# An antibody Fv against CotE, mutation by mutation

Target, the outer spore coat protein CotE: MNEIREIVTKAIVGKGKKIIRLNNTVTPENEAFSILGCWVINHEFEASLSDRNVQIDGTLEVNIWYSYDNNTRTDVARQVFKYSEKVKTRQIVKDVSDDSRDVIVRILQQPTCTNASINNNVIDVEIVFEVLAEIIGETKMMITVFATTSSEPQDIVDDNFENEINENFIDESKIVG

Starting antibody, with H: for the heavy chain and L: for the light chain, each numbered sequentially: VH: QVQLVQSGAEVKKPGSSVKVSCKASGGSIRNSLISWVRQAPGQGLEWMGWIIPIFGAANYAQKFQGRVIITADESSNTAYMELNSLKSEDTAVYYCAKTDFDPGEPSAGGFSYKDDIWGQGTMVTVSS VL: DIVLTQTPLSLPVSLGDQASISCRSSQSLLDSDGNTFLHWYLQKPGQSPKLLIYKVSNRASGVPDRFSGSGSGTDFTLKISRVEAEDLGVYFCSQSLFFVSVTFGAGTKLELK

Predicted complex (target, then binder):
């Protein structure tokens, strides 16, 4: 016999996704002749809540492999960039406690240099990545619970909530795995 | 196991062109440097150029500039080398080689040599 | 172009001998990050070249520890502590200092006496 119970639990209560495009410049030590490669390393970020948005503040290092001196020499230009981005989220449950909300941000697409071009002795770069922001909070949900069978119904008042001290009758939830 | 398999031997007339393929299996060419090197009969090794598919960049040895075109098709995981205006001195075995890109390596361009691998070679004979 | 000069061009050996091959560069192969872009390849008869040693002294995957590389600046050495039959072939040094001009030495043929 299945019972339906209302529980209070932490769950994903909001989420949102964003494709982030960063445009920056890198100034090489030498006058670049051509771009041989562009890549990103050392992406680090922190996430925080701001109303219904998730604020992501991060840093990453752009590396540009380029030639100079009429394509006879090469070097790597390296620069760390800071960024600040907001990800709009939607609440996906009816009721959410304002207390004890956490945020989790996952990288769906790693930061990638999608364009690098030489412009008047600087290199213009575009970096693209995709994030998923999830807000964790307390909410109420209805679950199906396996009924605990008690063979002694005369000793137990199943509906006496104020004096409930025995968990022998009820498992907290049905878990199928 | 990464492997490079090249197209078969070819016999060409002077003035014509040849296009050699280099198909990778067991690993993607996207994050790699694909180099082309040739070896004339009884001779040493001569670098022709390379391509880096993820960057869309190709670079050619000066000797071959204007005659060689190196390309890559990521969807088929295959690199190509085309040599135009063939001469008898272009008779050689043509090799492709794959060097992996590792952005964490402290070296120019971020290339890792540890697992460098070569194709079996393609004999191109240019004769009248 | 950077010229690599190998010596000797032919090295007759008996199995079990130590072998030493020299490569000299026309200019330093050290880059600004402190890496030296000198590599060693072996080409066995009828086969494609195979990387043995990269950046002077690092063994490529699957290369036995009897192979070692050393050197700095312009002078480099490949050593084989105990030559085996599978080690016979032509050894090439190579440089890739800036990746825009790759060159090879003329080769050293390691062969039985």
């Amino acid at each position: 016999m299945n019972e339906i119970r209302e529980i209070v639990t932490k769950a994903i209560v909001g989420k949102g996704k964003k494709i982030i495009r960063l445009n920056n410049t890198v100034t090489p030590e030498n006058e670049a002749f051509s771009i041989l490669g562009c890549w990103v390393i050392n992406h680090e970020f922190e996430a925080s809540l701001s109303d219904r948005n998730v604020q992501i503040d991060g840093t990453l290092e752009v590396n540009i492999w380029y030639s100079y001196d009429n394509n006879t020499r090469t070097d790597v230009a390296r620069q760390v960039f800071k960024y600040s981005e907001k990800v709009k989220t939607r609440q996906i449950v009816k009721d959410v406690s304002d207390d004890s909300r956490d945020v989790i941000v996952r990288i769906l697409q790693q930061p990638t240099c999608t364009n690098a071009s030489i412009n008047n002795n600087v290199i213009d770069v575009e970096i693209v990545f995709e994030v998923l922001a999830e807000i964790i909070g307390e909410t109420k949900m209805m679950i199906t619970v396996f009924a605990t069978t008690s063979s002694e119904p005369q000793d137990i008042v199943d509906d006496n909530f104020e004096n409930e001290i025995n968990e022998n009758f009820i498992d907290e939830s049905k878990i199928v795995g | 196991q990464v492997q490079l398999v090249q197209s078969g031997a070819e016999v060409k007339k002077p003035g014509s062109s040849v296009k050699v393929s280099c198909k990778a299996s067991g690993g993607s060419i996207r994050n790699s440097l694909i180099s082309w090197v040739r070896q004339a009969p009884g001779q040493g090794l001569e670098w022709m150029g390379w391509i880096i598919p993820i960057f869309g960049a190709a670079n050619y040895a000066q000797k071959f500039q204007g005659r060689v075109i190196i390309t890559a098709d990521e969807s088929s995981n295959t690199a190509y080398m085309e040599l135009n205006s063939l001469k008898s001195e272009d008779t050689a075995v043509y090799y492709c080689a794959k060097t992996d890109f590792d952005p964490g390596e402290p070296s120019a361009g971020g290339f890792s040599y540890k697992d460098d691998i070569w194709g079996q070679g393609t004999m191109v004979t240019v004769s009248s | 172009d950077i010229v690599l000069t190998q010596t000797p061009l032919s090295l007759p050996v008996s199995l079990g001998d130590q072998a030493s091959i020299s490569c000299r560069s026309s200019q330093s192969l050290l880059d600004s990050d402190g890496n030296t872009f000198l590599h060693w390849y072996l080409q066995k008869p009828g086969q494609s070249p195979k990387l043995l040693i990269y950046k002077v002294s690092n063994r490529a995957s699957g290369v036995p520890d009897r192979f070692s590389g050393s050197g700095s600046g312009t002078d480099f050495t490949l050593k084989i502590s105990r030559v085996e039959a599978e080690d016979l072939g032509v050894y090439f040094c190579s440089q890739s200092l800036f990746f825009v001009s790759v060159t090879f030495g003329a080769g050293t043929k390691l062969e039985l006496k």

Every structure and every gain or loss in affinity described here is a computed prediction, not a laboratory measurement.

## H: glycine 109 to aspartate, with H: glycine 110 to proline

The first variant changes two neighboring glycines in the third heavy-chain loop, CDR-H3. Its predicted affinity is far lower than that of the starting design, which remains the best design so far.

Neither glycine holds a steady contact with the target beforehand, and the model finds no trustworthy placement for either replacement. Glycine is small and flexible, whereas proline is rigid and aspartate carries a charge, so the loop may no longer settle as it did. The two mutations arrive together, so the loss cannot be assigned to one of them.

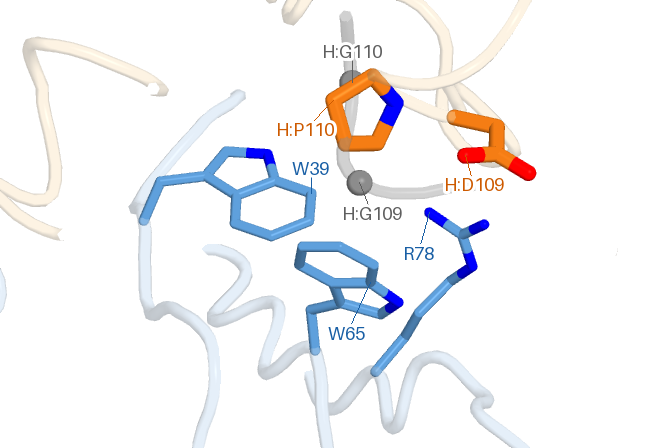
Close-up of H: glycine 109 to aspartate and H: glycine 110 to proline, with the old side chains in gray, the new ones in orange and target residues Trp39, Trp65 and Arg78 in blue. The close-ups each come from a single predicted structure, whose polar contacts are dashed; the text goes by what most predictions agree on, which may be fewer bonds.

## H: serine 107 to glycine, with L: leucine 97 to isoleucine

This variant pairs a mutation in CDR-H3 with one in the third light-chain loop, CDR-L3. Predicted affinity is higher, and both mutations are carried forward in the new best design.

H:Ser107 has no steady target contact; H:Gly107 comes into light contact with target residues Trp39, Trp65 and Val76. L:97 stays clear of the target before and after. Nearby, H:Pro106 gains packing on target Asn63, while H:Trp50 loses its packing on target Trp65. The smaller glycine may let the loop sit more comfortably beside the target, but this pairing does not show how much either mutation contributes.

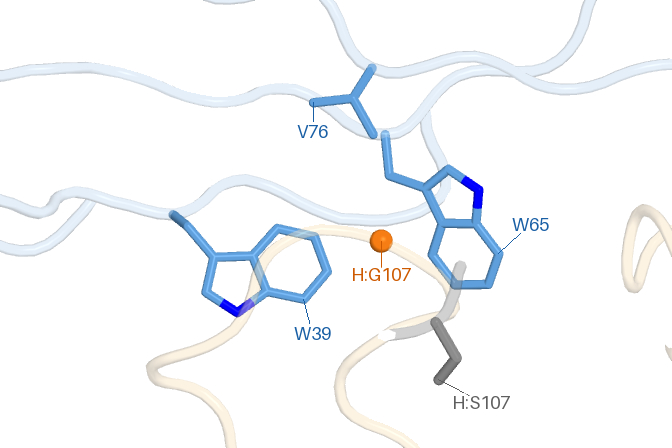
Close-up of H: serine 107 to glycine, with the old binder laid onto the new pose and target residues Trp39, Trp65 and Val76 shown.

## H: alanine 108 to lysine

The next residue along CDR-H3 changes alone, from a small side chain to a long, positively charged one. Predicted affinity rises again, and lysine 108 joins the best design so far.

H:Ala108 only grazes target Trp65. H:Lys108 instead forms a hydrogen bond with target Thr74 and packs on target Val76. The neighbors shift too: H:Trp50 packs on target Trp65 again, H:Pro103 packs on target Trp39, and H:Pro106 trades target Asn63 for target Arg78. L:Val100 gives up its packing on target residues Leu36 and Asn71. Lysine plausibly suits this spot because its long carbon chain can lie against a greasy valine while its polar end meets a polar threonine.

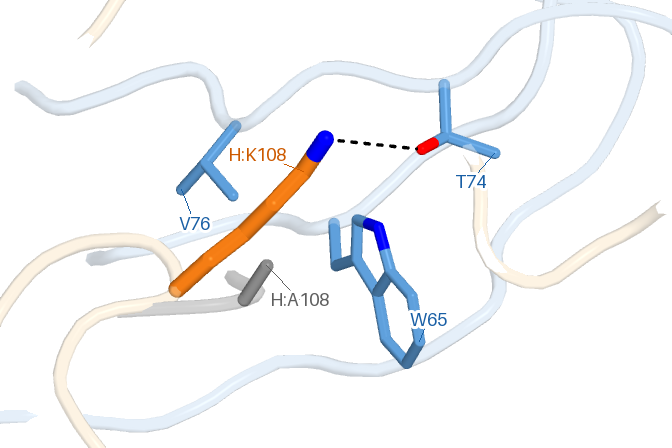
Close-up of H: alanine 108 to lysine, with the old binder laid onto the new pose and target residues Trp65, Thr74 and Val76 shown.

## L: valine 100 to isoleucine

Here a CDR-L3 side chain grows slightly and stays greasy. Predicted affinity is essentially unchanged, so the best design so far keeps its valine.

L:Val100 packs on target residues Thr72 and Thr74. L:Ile100 keeps both and also reaches target residues Asn71 and Arg73. The added neighbors are polar or charged, which may be why a little more greasy surface brings no clear benefit.

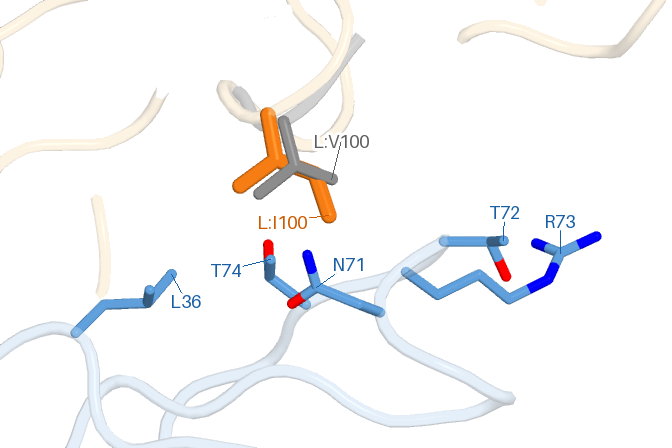
Close-up of L: valine 100 to isoleucine, with target residues Leu36, Asn71, Thr72, Arg73 and Thr74 shown.

## L: serine 96 to leucine

Also in CDR-L3, a small polar residue becomes a larger, greasy one. The mutation is computed to be strongly unfavorable, and serine stays.

Residue L:96 has no steady target contact in either version, so the damage appears to be indirect. H:Pro103 loses its packing on target Trp39, H:Pro106 loses target Arg78, and the backbone hydrogen bond from H:Gly107 to target Asn63 disappears. H:Phe55 gains target Cys38 and L:Val100 gains target Asn71, without making up the difference. Leucine's extra bulk may disturb how the loops pack together, though the contacts do not prove it.

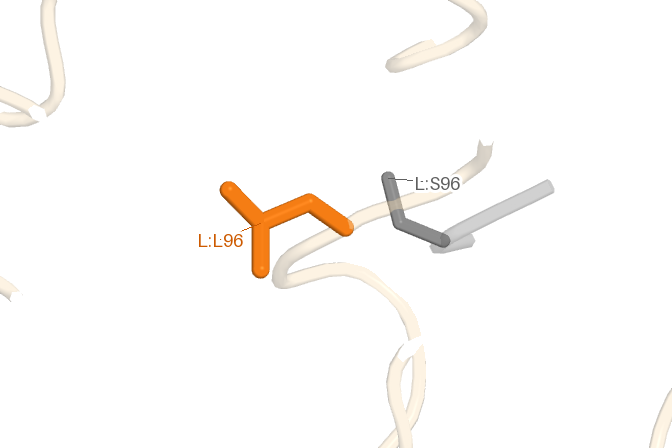
Close-up of L: serine 96 to leucine, where no target residue is close enough to be drawn.

## H: glutamate 105 to arginine

This mutation reverses a charge in CDR-H3. Predicted affinity is lower, and glutamate is retained.

The main contact at this position survives: the backbone of H:105 hydrogen-bonds to target Trp39 with either residue. Around it, H:Trp50 loses target Trp65. H:Pro103 exchanges its packing on target Trp39 for a backbone hydrogen bond to the same residue, and H:Pro106 leaves target Arg78 for target residues Trp39 and Asn63. The switch from negative to positive charge may be what the site resists, but neither side chain shows a target partner that would confirm it.

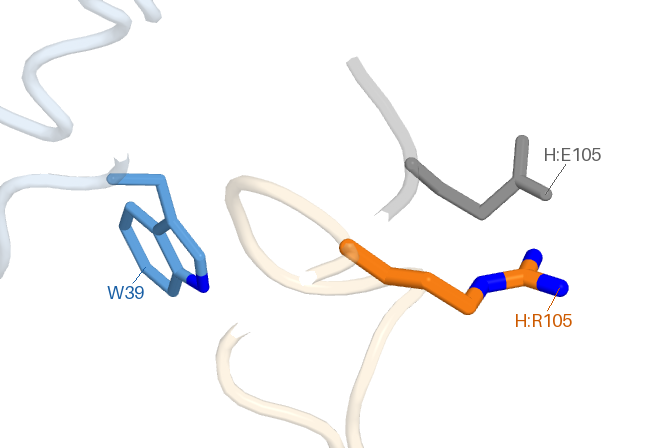
Close-up of H: glutamate 105 to arginine, with target Trp39 shown.

## H: glutamate 105 to arginine, with L: valine 100 to isoleucine

The two previously separate mutations are now combined. Once more, predicted affinity is lower than that of the best design so far, which does not change.

In this model H:Arg105 merely brushes target Trp39, and the backbone hydrogen bond is gone. L:Ile100 packs on target residues Leu36, Asn71, Thr72 and Thr74. H:Ile52 loses target Trp65 and H:Pro106 again loses target Arg78. Because isoleucine alone is neutral and arginine alone is unfavorable, the arginine is the likelier source of the loss.

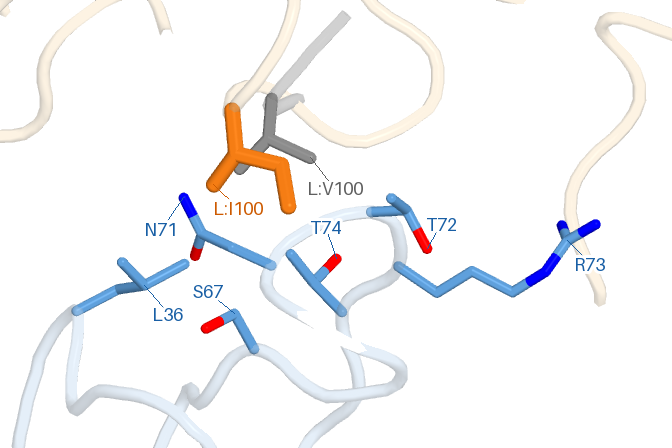
Close-up of L: valine 100 to isoleucine in the combined variant, with target residues Leu36, Ser67, Asn71, Thr72, Arg73 and Thr74 shown.

## H: glycine 107 to leucine

At the position that recently became glycine, a large greasy side chain is introduced. Predicted affinity is far lower, and glycine stays.

H:Gly107 offers a backbone hydrogen bond to target Asn63. H:Leu107 packs on target residues Trp39, Trp65 and Val76 instead, but that hydrogen bond is lost. So are the packing of H:Phe101 on target Trp39, the backbone hydrogen bond from H:Glu105 to target Trp39, and the packing of H:Pro106 on target Ile41. The likely problem is size: leucine makes its own contacts while its neighbors lose theirs.

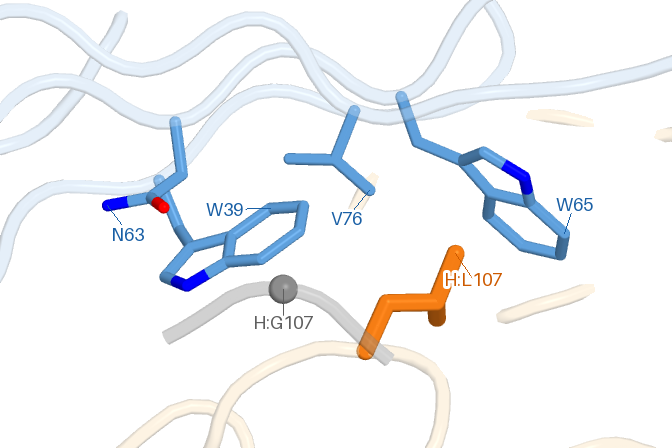
Close-up of H: glycine 107 to leucine, with target residues Trp39, Asn63, Trp65 and Val76 shown.

## H: glycine 104 to lysine, with L: valine 100 to isoleucine

A long, charged side chain enters CDR-H3 alongside the familiar light-chain mutation. Predicted affinity stays about level, and neither mutation is carried forward.

H:Lys104 makes no more than the slight contact with target Ile41 that H:Gly104 already has. L:Ile100 packs on target residues Leu36, Asn71, Thr72 and Thr74, while H:Pro103 loses target Trp39. The lysine seems to be tolerated rather than useful, perhaps because its charge finds no partner.

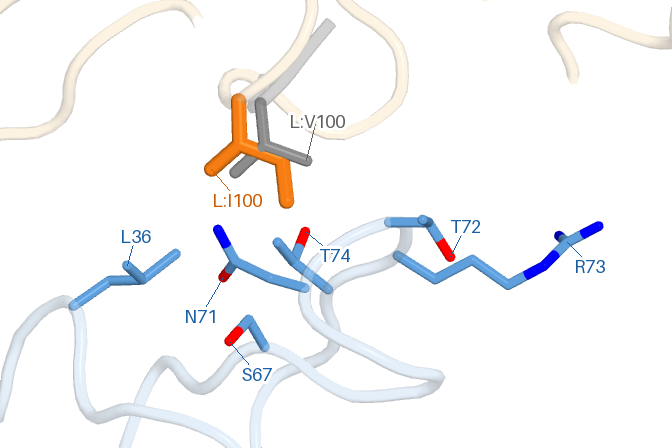
Close-up of L: valine 100 to isoleucine in the variant that also carries H: glycine 104 to lysine, with target residues Leu36, Ser67, Asn71, Thr72, Arg73 and Thr74 shown.

## L: phenylalanine 99 to histidine

One aromatic ring in CDR-L3 replaces another, smaller and more polar. The mutation is computed to be highly unfavorable, so phenylalanine remains.

Both L:Phe99 and L:His99 pack on target Trp65, so the contact persists while its character changes. Histidine's polarity probably suits the greasy face of a tryptophan less well. H:Pro103 also loses target Trp39, and H:Pro106 loses target Arg78.

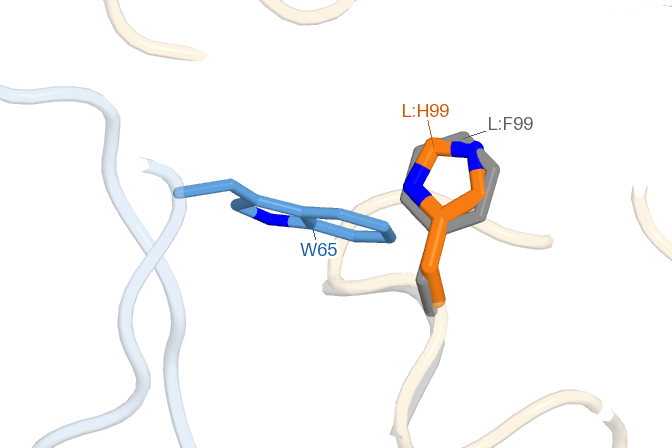
Close-up of L: phenylalanine 99 to histidine, with target Trp65 shown.

## H: phenylalanine 101 to isoleucine, with L: glutamine 27 to threonine

This variant alters CDR-H3 and the first light-chain loop, CDR-L1, together. Its predicted affinity is far lower, and the best design so far stands.

H:Phe101 packs on target Trp39, and L:Gln27 lightly touches target Arg73. Neither replacement has a dependable modelled position, so its new contacts cannot be read. Isoleucine lacks the aromatic ring that phenylalanine sets against tryptophan, which may matter, but this pair alone does not separate the two effects.

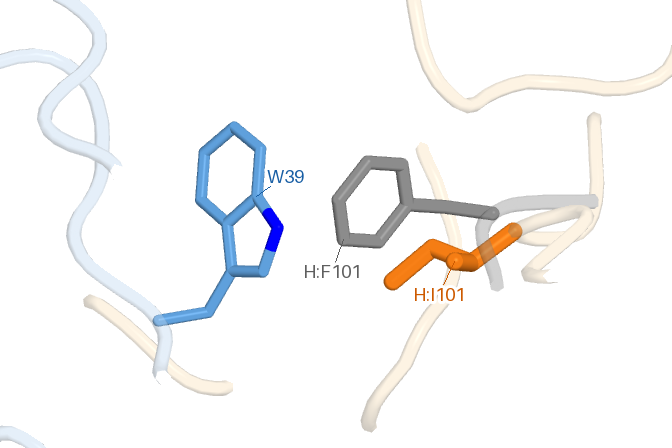
Close-up of H: phenylalanine 101 to isoleucine, with the variant laid onto the earlier design's pose and target Trp39 shown.

## H: phenylalanine 111 to valine, with L: valine 100 to tryptophan

One side chain shrinks in CDR-H3 while another grows greatly in CDR-L3. Predicted affinity drops by a large margin, and both original residues are kept.

H:Phe111 packs on target Trp65, and L:Val100 on target residues Thr72 and Thr74. The model places neither new side chain reliably. Losing an aromatic ring beside Trp65, crowding the threonines, or both could be responsible.

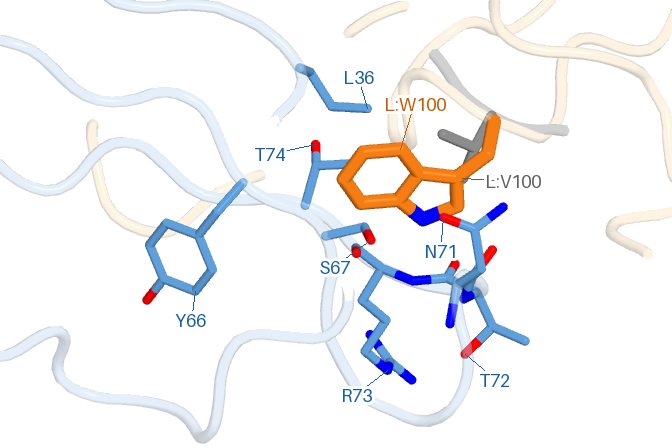
Close-up of L: valine 100 to tryptophan, with the variant laid onto the earlier design's pose and target residues Leu36, Tyr66, Ser67, Asn71, Thr72, Arg73 and Thr74 shown.

## H: isoleucine 52 to leucine

In the second heavy-chain loop, CDR-H2, one greasy residue replaces another of equal size but different branching. Predicted affinity is higher, and leucine 52 enters the new best design.

Both side chains pack on target Trp65, and no other contact changes. The difference in shape may help, but the contacts themselves do not explain the gain.

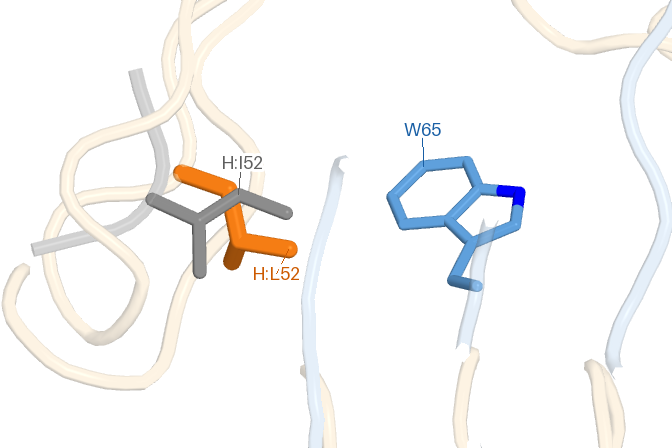
Close-up of H: isoleucine 52 to leucine, with target Trp65 shown.

## H: phenylalanine 101 to valine

Position 101 is now tested by itself. Predicted affinity is far lower, and phenylalanine stays.

H:Phe101 packs on target Trp39, whereas H:Val101 has no reliable placement. Valine is smaller and has no ring, so it probably cannot replace the aromatic contact. With no second mutation involved, this loss belongs to position 101.

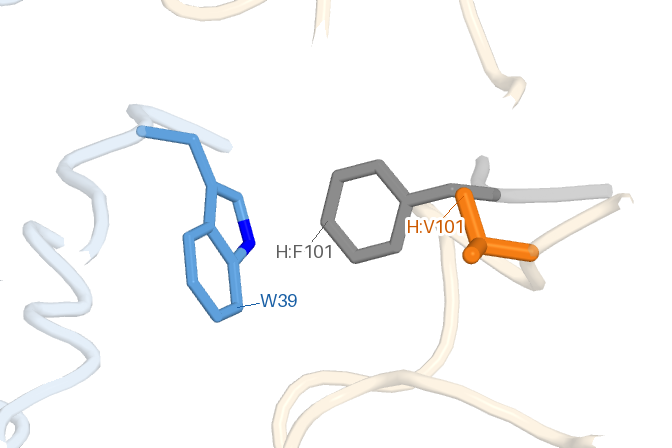
Close-up of H: phenylalanine 101 to valine, with target Trp39 shown.

## H: glycine 107 to valine

A branched, greasy side chain, smaller than leucine, takes the place of glycine. This too is computed to be very unfavorable, and the best design so far is unchanged.

H:Val107 packs on target residues Trp39, Asn63 and Val76, but the backbone hydrogen bond to Asn63 is lost. H:Lys108 loses its hydrogen bonds to target Thr74, and H:Pro106 loses target Arg78. A new salt bridge between L:Asp33 and target Arg78 does not compensate. Even moderate bulk seems to be too much here.

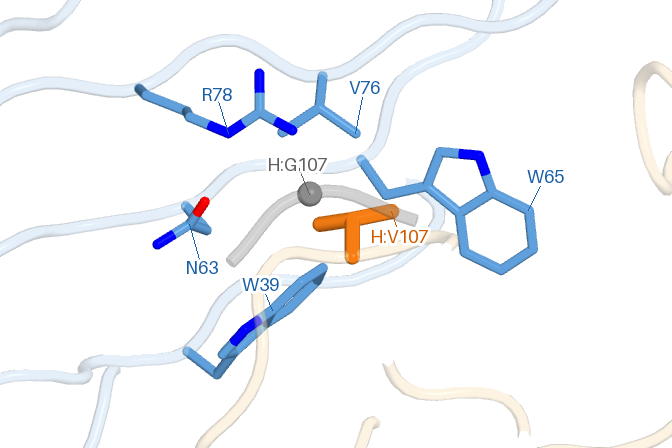
Close-up of H: glycine 107 to valine, with target residues Trp39, Asn63, Trp65, Val76 and Arg78 shown.

## H: alanine 57 to tryptophan, with H: glycine 107 to tyrosine

Two large aromatic residues enter together, one in CDR-H2 and one in CDR-H3. Predicted affinity is far lower, and neither is kept.

The new contacts are plentiful. H:Ala57 packs only on target Leu36, while H:Trp57 covers target residues Ile35, Leu36, Gly37, Cys38 and Ala116. H:Tyr107 packs on target residues Trp39, Trp65 and Val76 and hydrogen-bonds to target Arg78. However, H:Trp50 loses target Trp65, H:Glu105 loses its backbone hydrogen bond to target Trp39, and H:Pro106 loses target Ile41. Bulk at 107 is a likely contributor, given leucine and valine there; the share due to tryptophan 57 remains unknown.

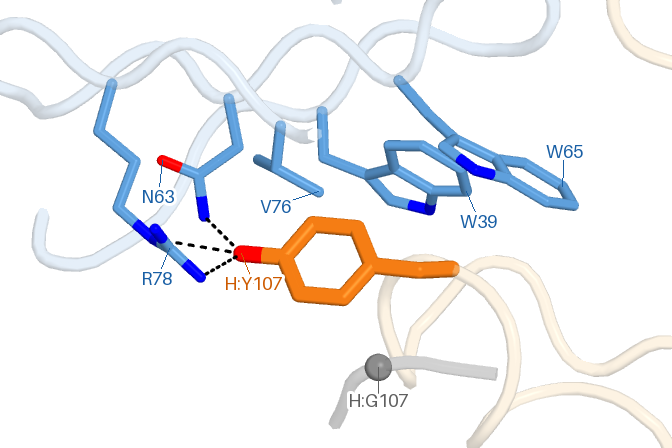
Close-up of H: glycine 107 to tyrosine, with the old binder laid onto the new pose and target residues Trp39, Asn63, Trp65, Val76 and Arg78 shown.

## The overall best design

The best design overall is the one completed by H: isoleucine 52 to leucine. It also carries H: serine 107 to glycine, L: leucine 97 to isoleucine and H: alanine 108 to lysine, and its predicted affinity is far higher than that of the starting antibody.

Final design: VH: QVQLVQSGAEVKKPGSSVKVSCKASGGSIRNSLISWVRQAPGQGLEWMGWILPIFGAANYAQKFQGRVIITADESSNTAYMELNSLKSEDTAVYYCAKTDFDPGEPGKGGFSYKDDIWGQGTMVTVSS VL: DIVLTQTPLSLPVSLGDQASISCRSSQSLLDSDGNTFLHWYLQKPGQSPKLLIYKVSNRASGVPDRFSGSGSGTDFTLKISRVEAEDLGVYFCSQSIFFVSVTFGAGTKLELK

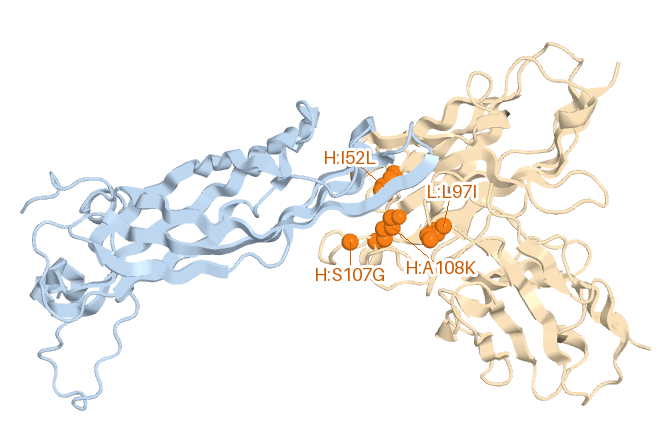
The whole final complex, with the target in pale blue, the binder in pale orange and the side chains that differ from the start as orange spheres.

## What this target wants from a binder

The predictions favor greasy, largely aromatic side chains against target residues Trp39 and Trp65. H:Phe101 serves Trp39, and valine cannot stand in for it. L:Phe99 serves Trp65, where histidine is a poor substitute. H:Phe111 also packs on Trp65, but its replacement was tried only alongside another mutation. At H:52, leucine is favored over isoleucine.

H:107 favors glycine: leucine and valine are each strongly unfavorable, and tyrosine fails in company with tryptophan 57. Beside it, H:108 favors lysine, which reaches target residues Thr74 and Val76. H:105 favors glutamate over arginine.

At L:100, valine and isoleucine appear equivalent; tryptophan remains unresolved because it came with another change. L:96 favors a small serine over leucine, even without touching the target. Changing H:109 and H:110 together is best avoided, though which glycine matters more is unknown. The benefit of isoleucine at L:97 is likewise unproven.

The broader lesson is that new contacts do not guarantee a better predicted binder. What the predictions reward is a side chain that suits its neighbors and leaves the rest of the interface in place.